User: What is the target, and where is the binding site?

Expert: It is a Streptococcus protein containing a phage integrase N-terminal SAM-like domain, and the sequence may cover just one domain. The site is mostly helical, mixing hydrophobic side chains with many basic ones.

User: The target sequence is: MGSIKSIPSLLKRVGGSLTIICNYFRKECIMPRKRNSLKHDLFIAASKNITNNRTRTSYKRAITRFTKWAKEHNIKKKSDITEEVIQLYQLDLNDDPKQYSVATIHTYLAPICKAVDINMNID

The starting design, an 81-residue minibinder, is: SRRRRIAEIAVRLADFLMKNMKDKRVARNDALRIFEAVDRGDEKKARREIDYAFFNFLDEDPSPEEVRRADRIIRELKRAL

This is the structural model for those sequences.
């Protein structure tokens, strides 16, 4: 398609045919697309009823920290996250050099617990 | 037509993602998944693919203004579906 500067102009040039645009994009997509990373699964589960952007950003931060820890502990799937796993993660949060407050630890743990439907007392 | 309008809004969303995401491969792949769902008329899959694309966008830590722009297009598309 010559000098295509935008997708809307491509749609106009192909007469509104989304099928033609799909074929164009398919030729450019060489690699299989990974969808079900642990981080994505947790964020979708925790965020399903959340519309507030500040809360979503907070959840993304908490889930990012957890999934880095989870990778180090060979926790690869949402189904691998048991109450015992969350207890071990809470110890990691407690030992963090930043010396998080109880409120901050709660902020890190809550979206994980929500995502896996586990109710934990946080001290 | 309704299908033409849905396609036009879907294309606007894809264009936004391609221009504003850092990872152009992710943006292109997400755009393709949305286009396939819309082209098939599969409303449930289209809604799911739009949510995945938005999540991938949020994962790049966009500015609040960029988030509002994406959200506006997404709401328009979901209403048209």
């Amino acid at each position: 398609m010559g000098s295509i500067k935008s997708i809307p102009s491509l749609l106009k040039r192909v007469g509104g045919s989304l099928t033609i645009i799909c074929n164009y994009f398919r030729k450019e997509c060489i690699m299989p697309r990974k969808r079900n990373s642990l981080k994505h699964d947790l964020f979708i589960a925790a965020s399903k009823n959340i519309t507030n952007n500040r809360t979503r950003t907070s959840y993304k931060r908490a889930i990012t920290r957890f999934t880095k820890w989870a990778k180090e502990h060979n926790i690869k799937k949402k189904s691998d996250i048991t109450e015992e796993v969350i207890q071990l993660y809470q110890l990691d949060l407690n030992d963090d050099p930043k010396q998080y407050s109880v409120a901050t630890i709660h902020t890190y743990l809550a979206p994980i617990c929500k995502a896996v439907d586990i109710n934990m007392n946080i001290d | 037509s309704r299908r033409r309008r849905i396609a036009e809004i879907a294309v606007r969303l894809a264009d936004f993602l391609m221009k504003n995401m850092k990872d152009k491969r992710v943006a292109r792949n997400d755009a393709l998944r949305i286009f396939e769902a819309v082209d098939r008329g599969d409303e449930k899959k289209a809604r799911r693919e739009i949510d995945y694309a938005f999540f991938n966008f949020l994962d790049e830590d966009p500015s609040p203004e960029e988030v509002r722009r994406a959200d506006r297009i997404i709401r328009e598309l979901k209403r048209a579906l």

How certain are the results?

Expert: All structures and outcomes here are computed, so the effects are plausible but untested. Each round mutates the working design, the best binder so far.

User: Round 1 is D15V in the binder's first helix. Asp15 touches target Ile7 and Pro8 and hydrogen-bonds to the Ile7 backbone. Does the mutation compromise recognition?

Expert: No, predicted recognition is about the same, and the starting design stays. Valine keeps only target Pro8, but new contacts elsewhere, including binder Arg4 bonding to the target's Gly15 backbone, may compensate.

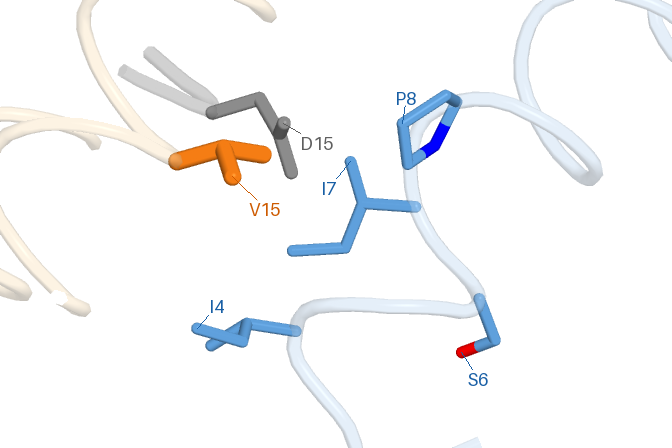
D15V near target Ile7 and Pro8, with the old side chain gray, the new one orange and target residues blue. Here and below, any dashes link polar atoms that lie close in one sampled model; only those that persist from model to model count as bonds in the text.

User: Round 2 is V11A+Y52V. Val11 sits against target Ile7, Pro8 and Leu11, and Tyr52, in helix three, against target Arg35 and Ile44. How does binding compare?

Expert: It is predicted to be far better, and this becomes the working design. Ala11 keeps the same partners, Val52 meets target Arg35 and His40, and binder Arg48 gains a salt bridge to target Asp41. Smaller side chains may let the helices settle closer, though neither mutation can be credited alone.

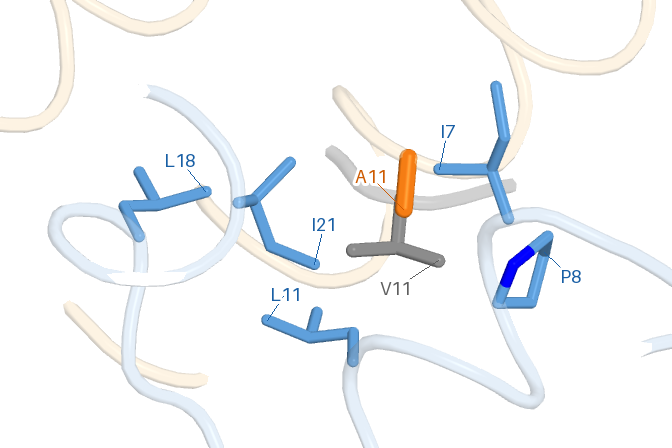
V11A with target Ile7, Pro8 and Leu11.

User: Round 3 is F55L. Phe55, in helix three, lies against target Lys39, His40, Phe43 and Lys60. Does the binder attach better?

Expert: No, it is predicted to attach far less well, so Phe55 stays. Leucine reaches the same residues, but binder Phe54 and Leu58 lose target Phe43. The broad aromatic ring probably supports this whole cluster.

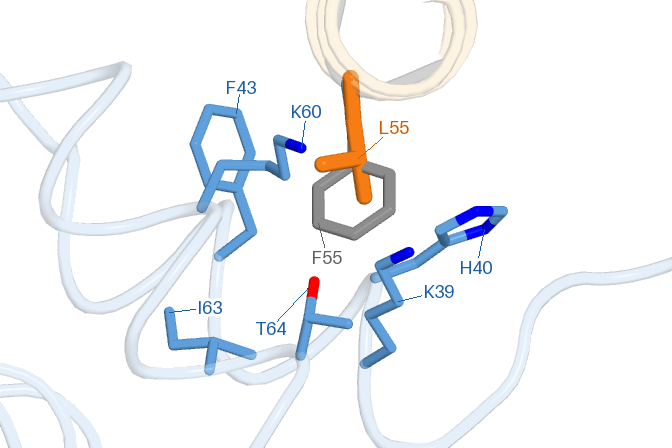
F55L among target Lys39, His40, Phe43 and Lys60.

User: Round 4 is D30Y+N56H. Asp30, in helix two, forms a salt bridge with target Arg35, and Asn56 hydrogen-bonds to target His40. Does recognition suffer?

Expert: Yes, heavily in the prediction, and both are dropped. Tyr30 loses the bridge and only grazes target His40, while His56 keeps the hydrogen bond. Lost charge pairing or added bulk could be responsible.

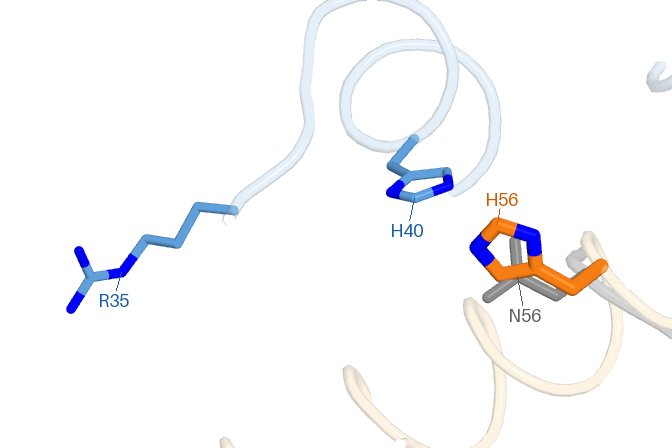
N56H beside target Arg35 and His40.

User: Round 5 is L58Q. Leu58 rests on target Phe43 and Lys60. How does this compare with the working design?

Expert: Modelled binding is far worse, so leucine stays. Glutamine only brushes target Asn53 and Lys60, and binder Phe54 also loses target Phe43. A polar amide is probably a poor cover for that hydrophobic ring.

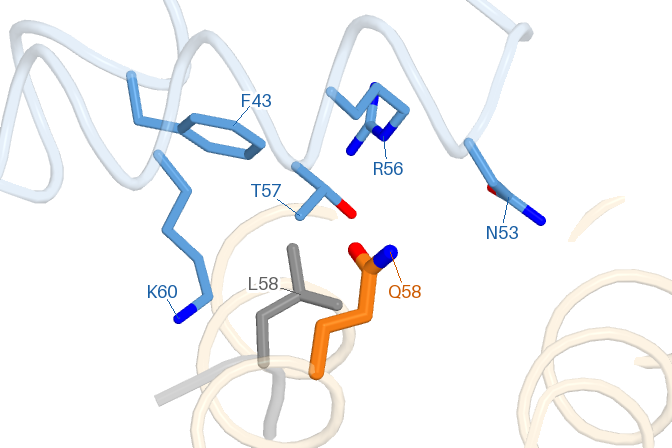
L58Q with target Phe43, Asn53 and Lys60.

User: Round 6 is N56Y, replacing the asparagine bonded to target His40. Is attachment any stronger?

Expert: No, it is predicted to be weaker, and Asn56 stays. Tyrosine keeps the hydrogen bond and presses against target Arg33 and His40, so the contacts don't explain the decline. With the histidine variant, it hints that a compact side chain fits better.

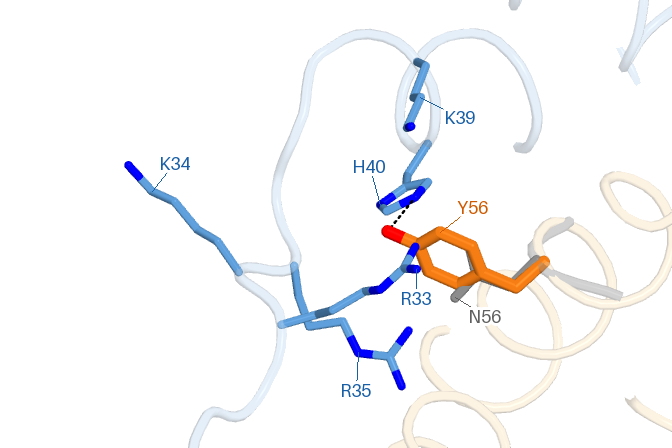
N56Y near target Arg33 and His40.

User: Round 7 is E8L in helix one, where Glu8 only skims target Leu11. Is recognition compromised?

Expert: No, predicted recognition is essentially unaffected, and the working design stands. Leucine just grazes target Pro8 and Leu11, probably too peripheral for its hydrophobicity to help.

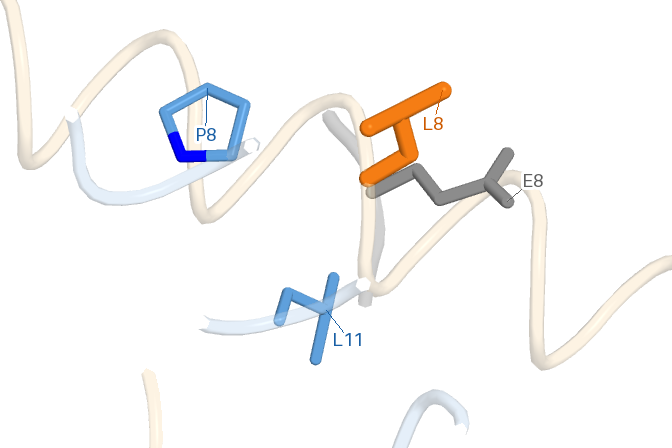
E8L beside target Pro8 and Leu11.

User: Round 8 is R28Y+F35A in helix two. Arg28 touches target Phe25 and Glu28, and Phe35 touches target Ile7, Leu18, Ile21 and Phe25. How does binding compare?

Expert: It is computed to be far worse, and neither is kept. Tyr28 shifts to target Arg26, while Ala35 retains only Leu18 and makes a backbone hydrogen bond to target Thr19. Emptying a hydrophobic pocket is a likely cost, but the two effects aren't separated.

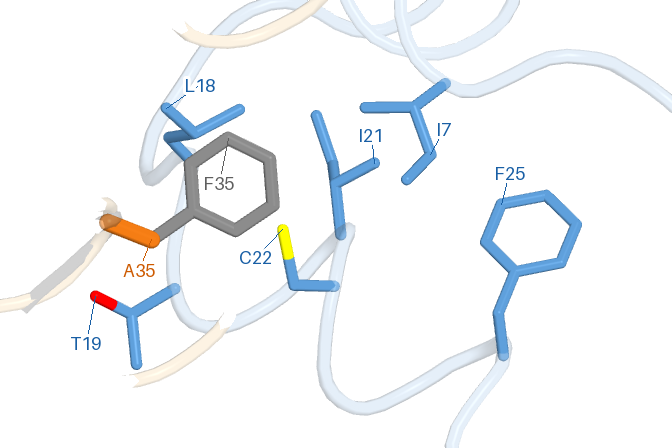
F35A among target Ile7, Leu18, Thr19, Ile21 and Phe25.

User: Round 9 is D71A in helix four. Asp71 contacts target Asn53 and forms a salt bridge with target Arg56. Does the binder attach better?

Expert: Yes, it is predicted to attach better, and D71A joins the working design. Alanine scarcely reaches either residue. Binder Arg75 loses a hydrogen bond to the target's Thr51 backbone, but also its closeness to target Arg56. Relief of that like-charge repulsion may outweigh the lost bonds.

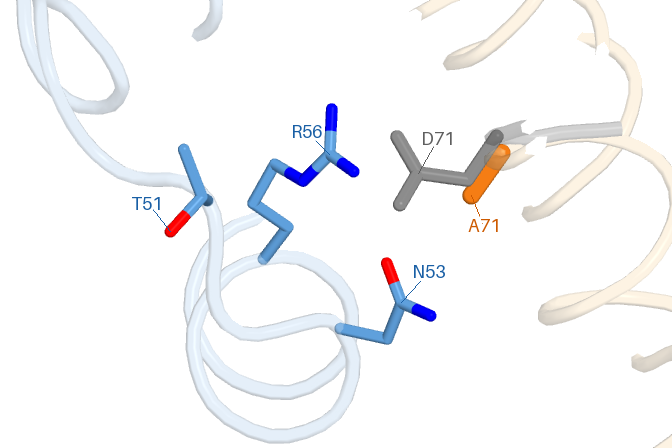
D71A with target Thr51, Asn53 and Arg56.

User: Round 10 is R28I+V52Y. Arg28 now lies on target Phe25 and forms a salt bridge with target Glu28, while Val52 touches target His40. Does recognition suffer?

Expert: Yes, predicted recognition falls sharply, so both are discarded. Ile28 touches target Glu28 and Cys29 with no bridge. Tyr52 reaches target Arg35, His40 and Ile44, but binder Phe54 and Leu58 lose target Phe43. Tyrosine may wedge helix three away, though losing the arginine could matter as much.

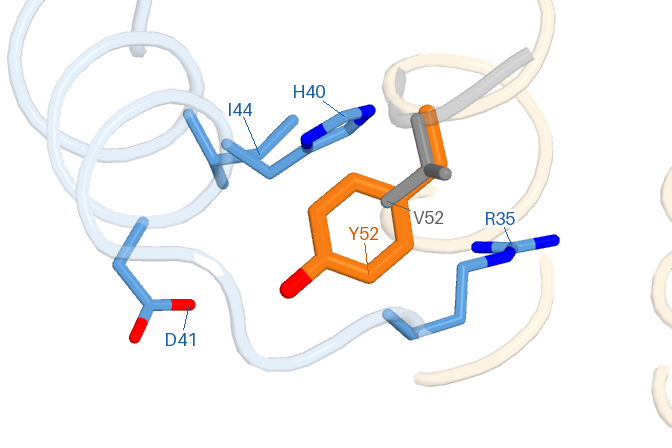
V52Y near target Arg35, His40 and Ile44.

User: Round 11 is A11E+A71I. Ala11 nestles against target Ile7, Pro8 and Leu11, and Ala71 is just within reach of target Asn53 and Arg56. How does the binder compare?

Expert: Its predicted binding is far worse, and both alanines stay. No reliable bound structure emerges, so new contacts can't be described. A charge in the hydrophobic patch or bulk at position 71 could be the cause.

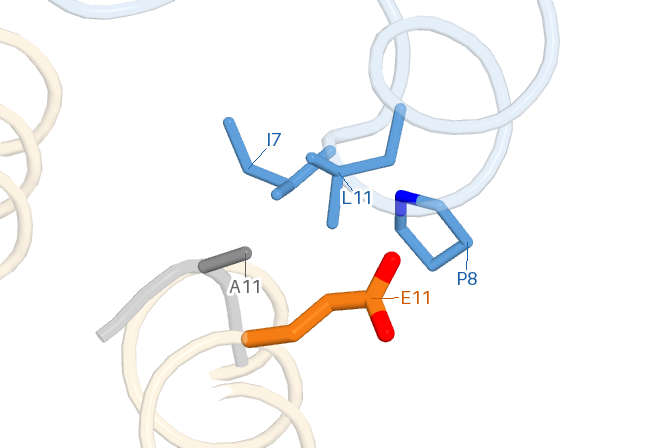
A11E with target Ile7, Pro8 and Leu11.

User: Round 12 is D15L. Asp15 now touches target Ser6, Ile7 and Pro8, still bonding to the Ile7 backbone. Does attachment improve?

Expert: No, it is expected to weaken, so Asp15 stays. Leucine touches only target Ile7, and binder Ala14 and Phe35 lose that residue. Valine also gave up the hydrogen bond yet was tolerated in the starting design, so leucine's size or the changed surroundings may be the problem.

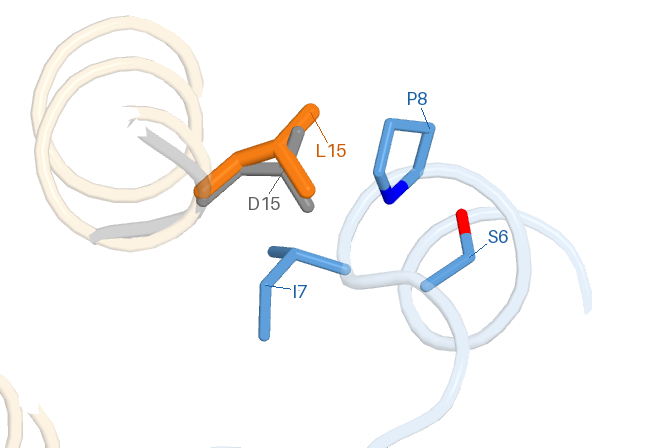
D15L beside target Ser6, Ile7 and Pro8.

User: Round 13 is E8Y, at the glutamate skimming target Leu11. Does it compromise recognition?

Expert: No, modelled recognition is comparable, and Glu8 remains. Tyrosine rests on target Pro8, while binder Ala14 loses target Ile7. This edge position seems to have room for a ring without profiting from it.

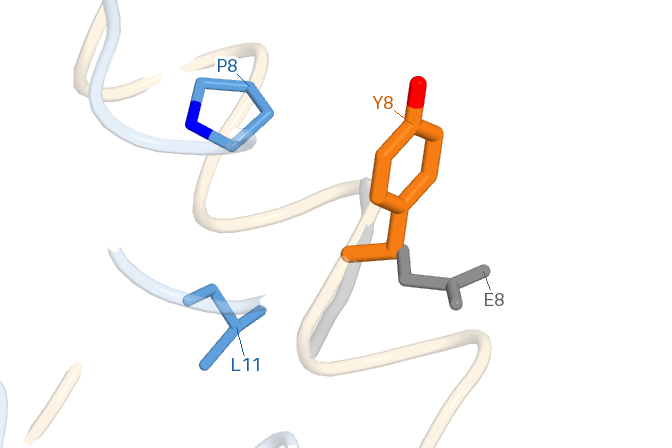
E8Y near target Pro8 and Leu11.

User: Round 14 is D51N in helix three, where Asp51 touches target Ile44. How does binding compare?

Expert: It is predicted to be far worse, so aspartate stays. Asparagine still touches target Ile44, so local packing doesn't explain it. Binder Arg33 now approaches target Arg33, and removing a negative charge may be costly against such a basic target.

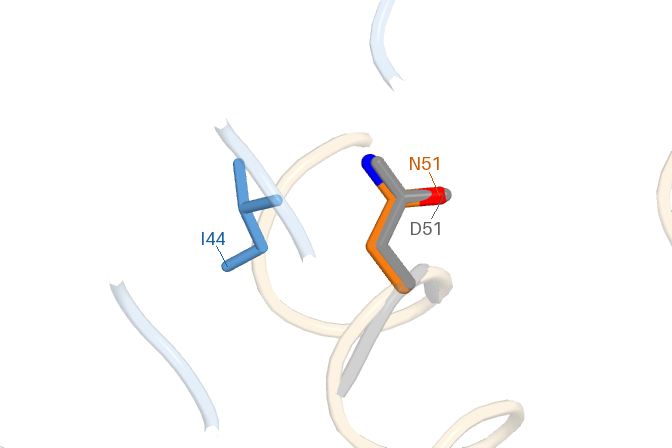
D51N beside target Ile44.

User: Round 15 is A14G in helix one. Ala14 leans on target Ile7. Does the binder attach better?

Expert: No, about as before in the prediction, and Ala14 remains. Glycine hardly reaches target Ile7, suggesting that the methyl group contributes little.

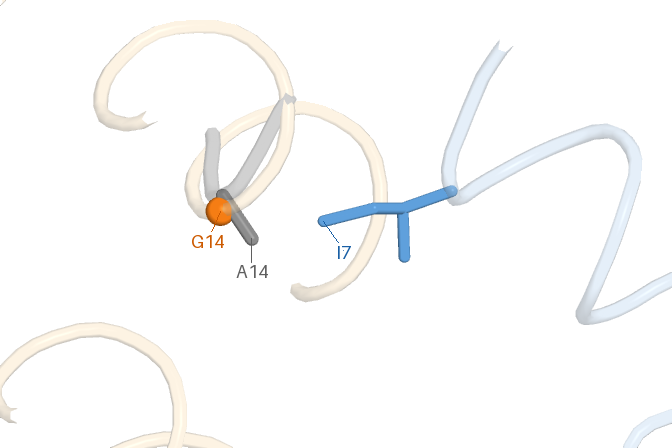
A14G beside target Ile7.

User: Round 16 is D30V+A71L. Asp30 pairs with target Arg35, and Ala71 grazes target Asn53 and Arg56. Is recognition compromised?

Expert: Yes, severely in the model, and neither is kept. Neither new side chain holds a lasting target contact, and binder Asn56 loses its bond to target His40. The missing salt bridge or leucine's bulk may disturb the fit.

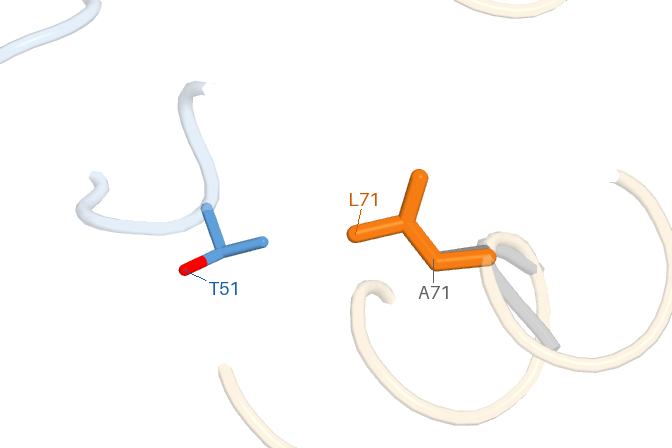
A71L near target Thr51, with the old binder laid onto the new pose.

User: Round 17 is R4K+D39E. Arg4 hydrogen-bonds to the target's Gly15 backbone. Asp39, in helix two, touches target Leu18 and hydrogen-bonds to target Thr19. How does binding compare?

Expert: It is predicted to be similar, so the working design stands. Lys4 makes no stable contact, while Glu39 keeps aspartate's interactions and also reaches target Cys22. Both changes may be minor, or they may offset each other.

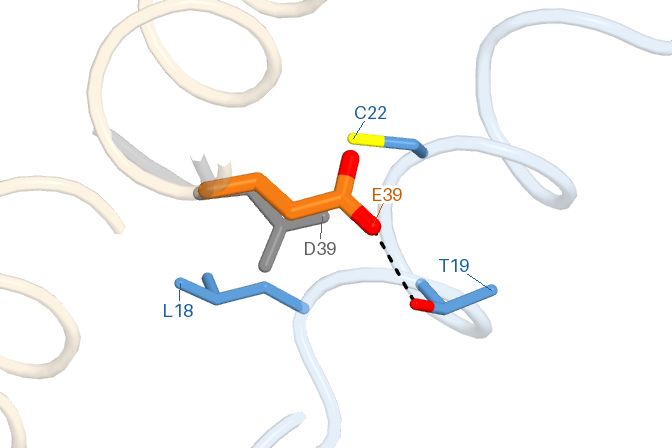
D39E with target Leu18, Thr19 and Cys22.

User: Round 18 is E8L+F55I. Glu8 skims target Leu11, and Phe55 sits among target Lys39, His40, Phe43 and Lys60. Is attachment stronger?

Expert: No, it is predicted to be far weaker, and both are dropped. Leu8 stays peripheral and Ile55 keeps the ring's partners, but binder Asn56 loses its bond to target His40. Since E8L alone was neutral earlier and F55L was damaging, losing the aromatic ring is the likelier cause.

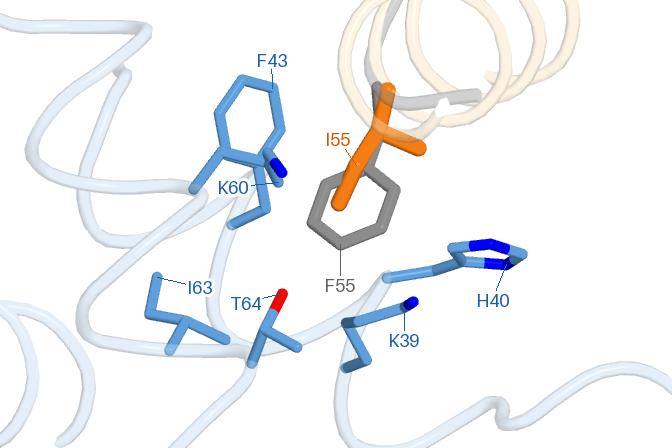
F55I among target Lys39, His40, Phe43 and Lys60.

User: Round 19 is E8K+N29L. Glu8 lies at the fringe of target Leu11, and Asn29, in helix two, touches target Met31. Does recognition suffer?

Expert: No, predicted recognition is about unchanged, and neither is adopted. Lys8 grazes target Leu11, and Leu29 only brushes target Cys29, Met31 and Pro32. Both probably lie too near the rim to matter much.

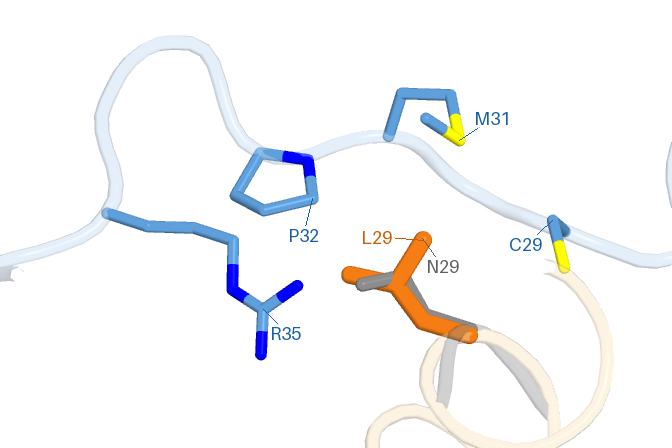
N29L near target Cys29, Met31 and Pro32.

User: Which design is best overall?

Expert: The one carrying V11A+Y52V+D71A, predicted to bind far better than the start, with a confidently modelled interface.

Its sequence is: SRRRRIAEIAARLADFLMKNMKDKRVARNDALRIFEAVDRGDEKKARREIDVAFFNFLDEDPSPEEVRRAARIIRELKRAL

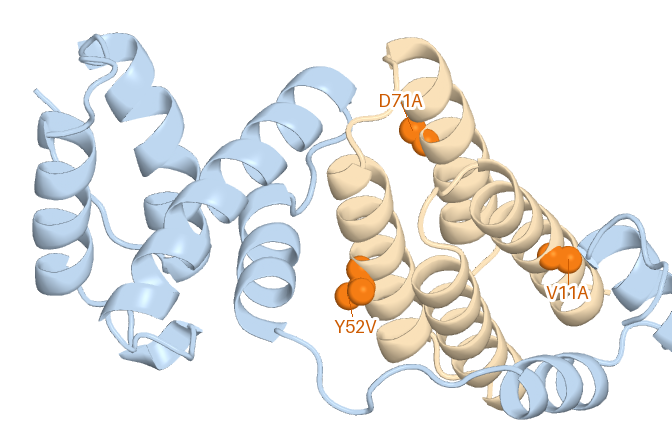
The final complex, with the target pale blue, the binder pale orange and side chains that differ from the start as orange spheres.

User: What does this target want from a binder?

Expert: The predictions favor covering two hydrophobic patches. The target's Phe43 patch prefers aromatic Phe55 and nonpolar Leu58 on the binder, with Phe54 alongside. The patch of target Ile7, Leu18, Ile21 and Phe25 takes binder Phe35, with Ala11 and Leu32 nearby, although Phe35 was changed only in a pair.

Around these, the predictions favor small side chains at binder positions 11, 52 and 71, with the clearest evidence for Ala71. They also favor keeping the binder's Asp51, Asp15 and compact Asn56. Binder Arg28 and Asp30, opposite target Glu28 and Arg35, look worth keeping too, on evidence from paired mutations only.

Binder positions 8 and 14 appear tolerant, as do 4, 29 and 39 for the pairs tried. The changes to avoid are aliphatic replacements at 55, a polar residue at 58, neutralizing Asp51, leucine at 15, rings at 56, and probably charge at 11 or bulk at 52 and 71.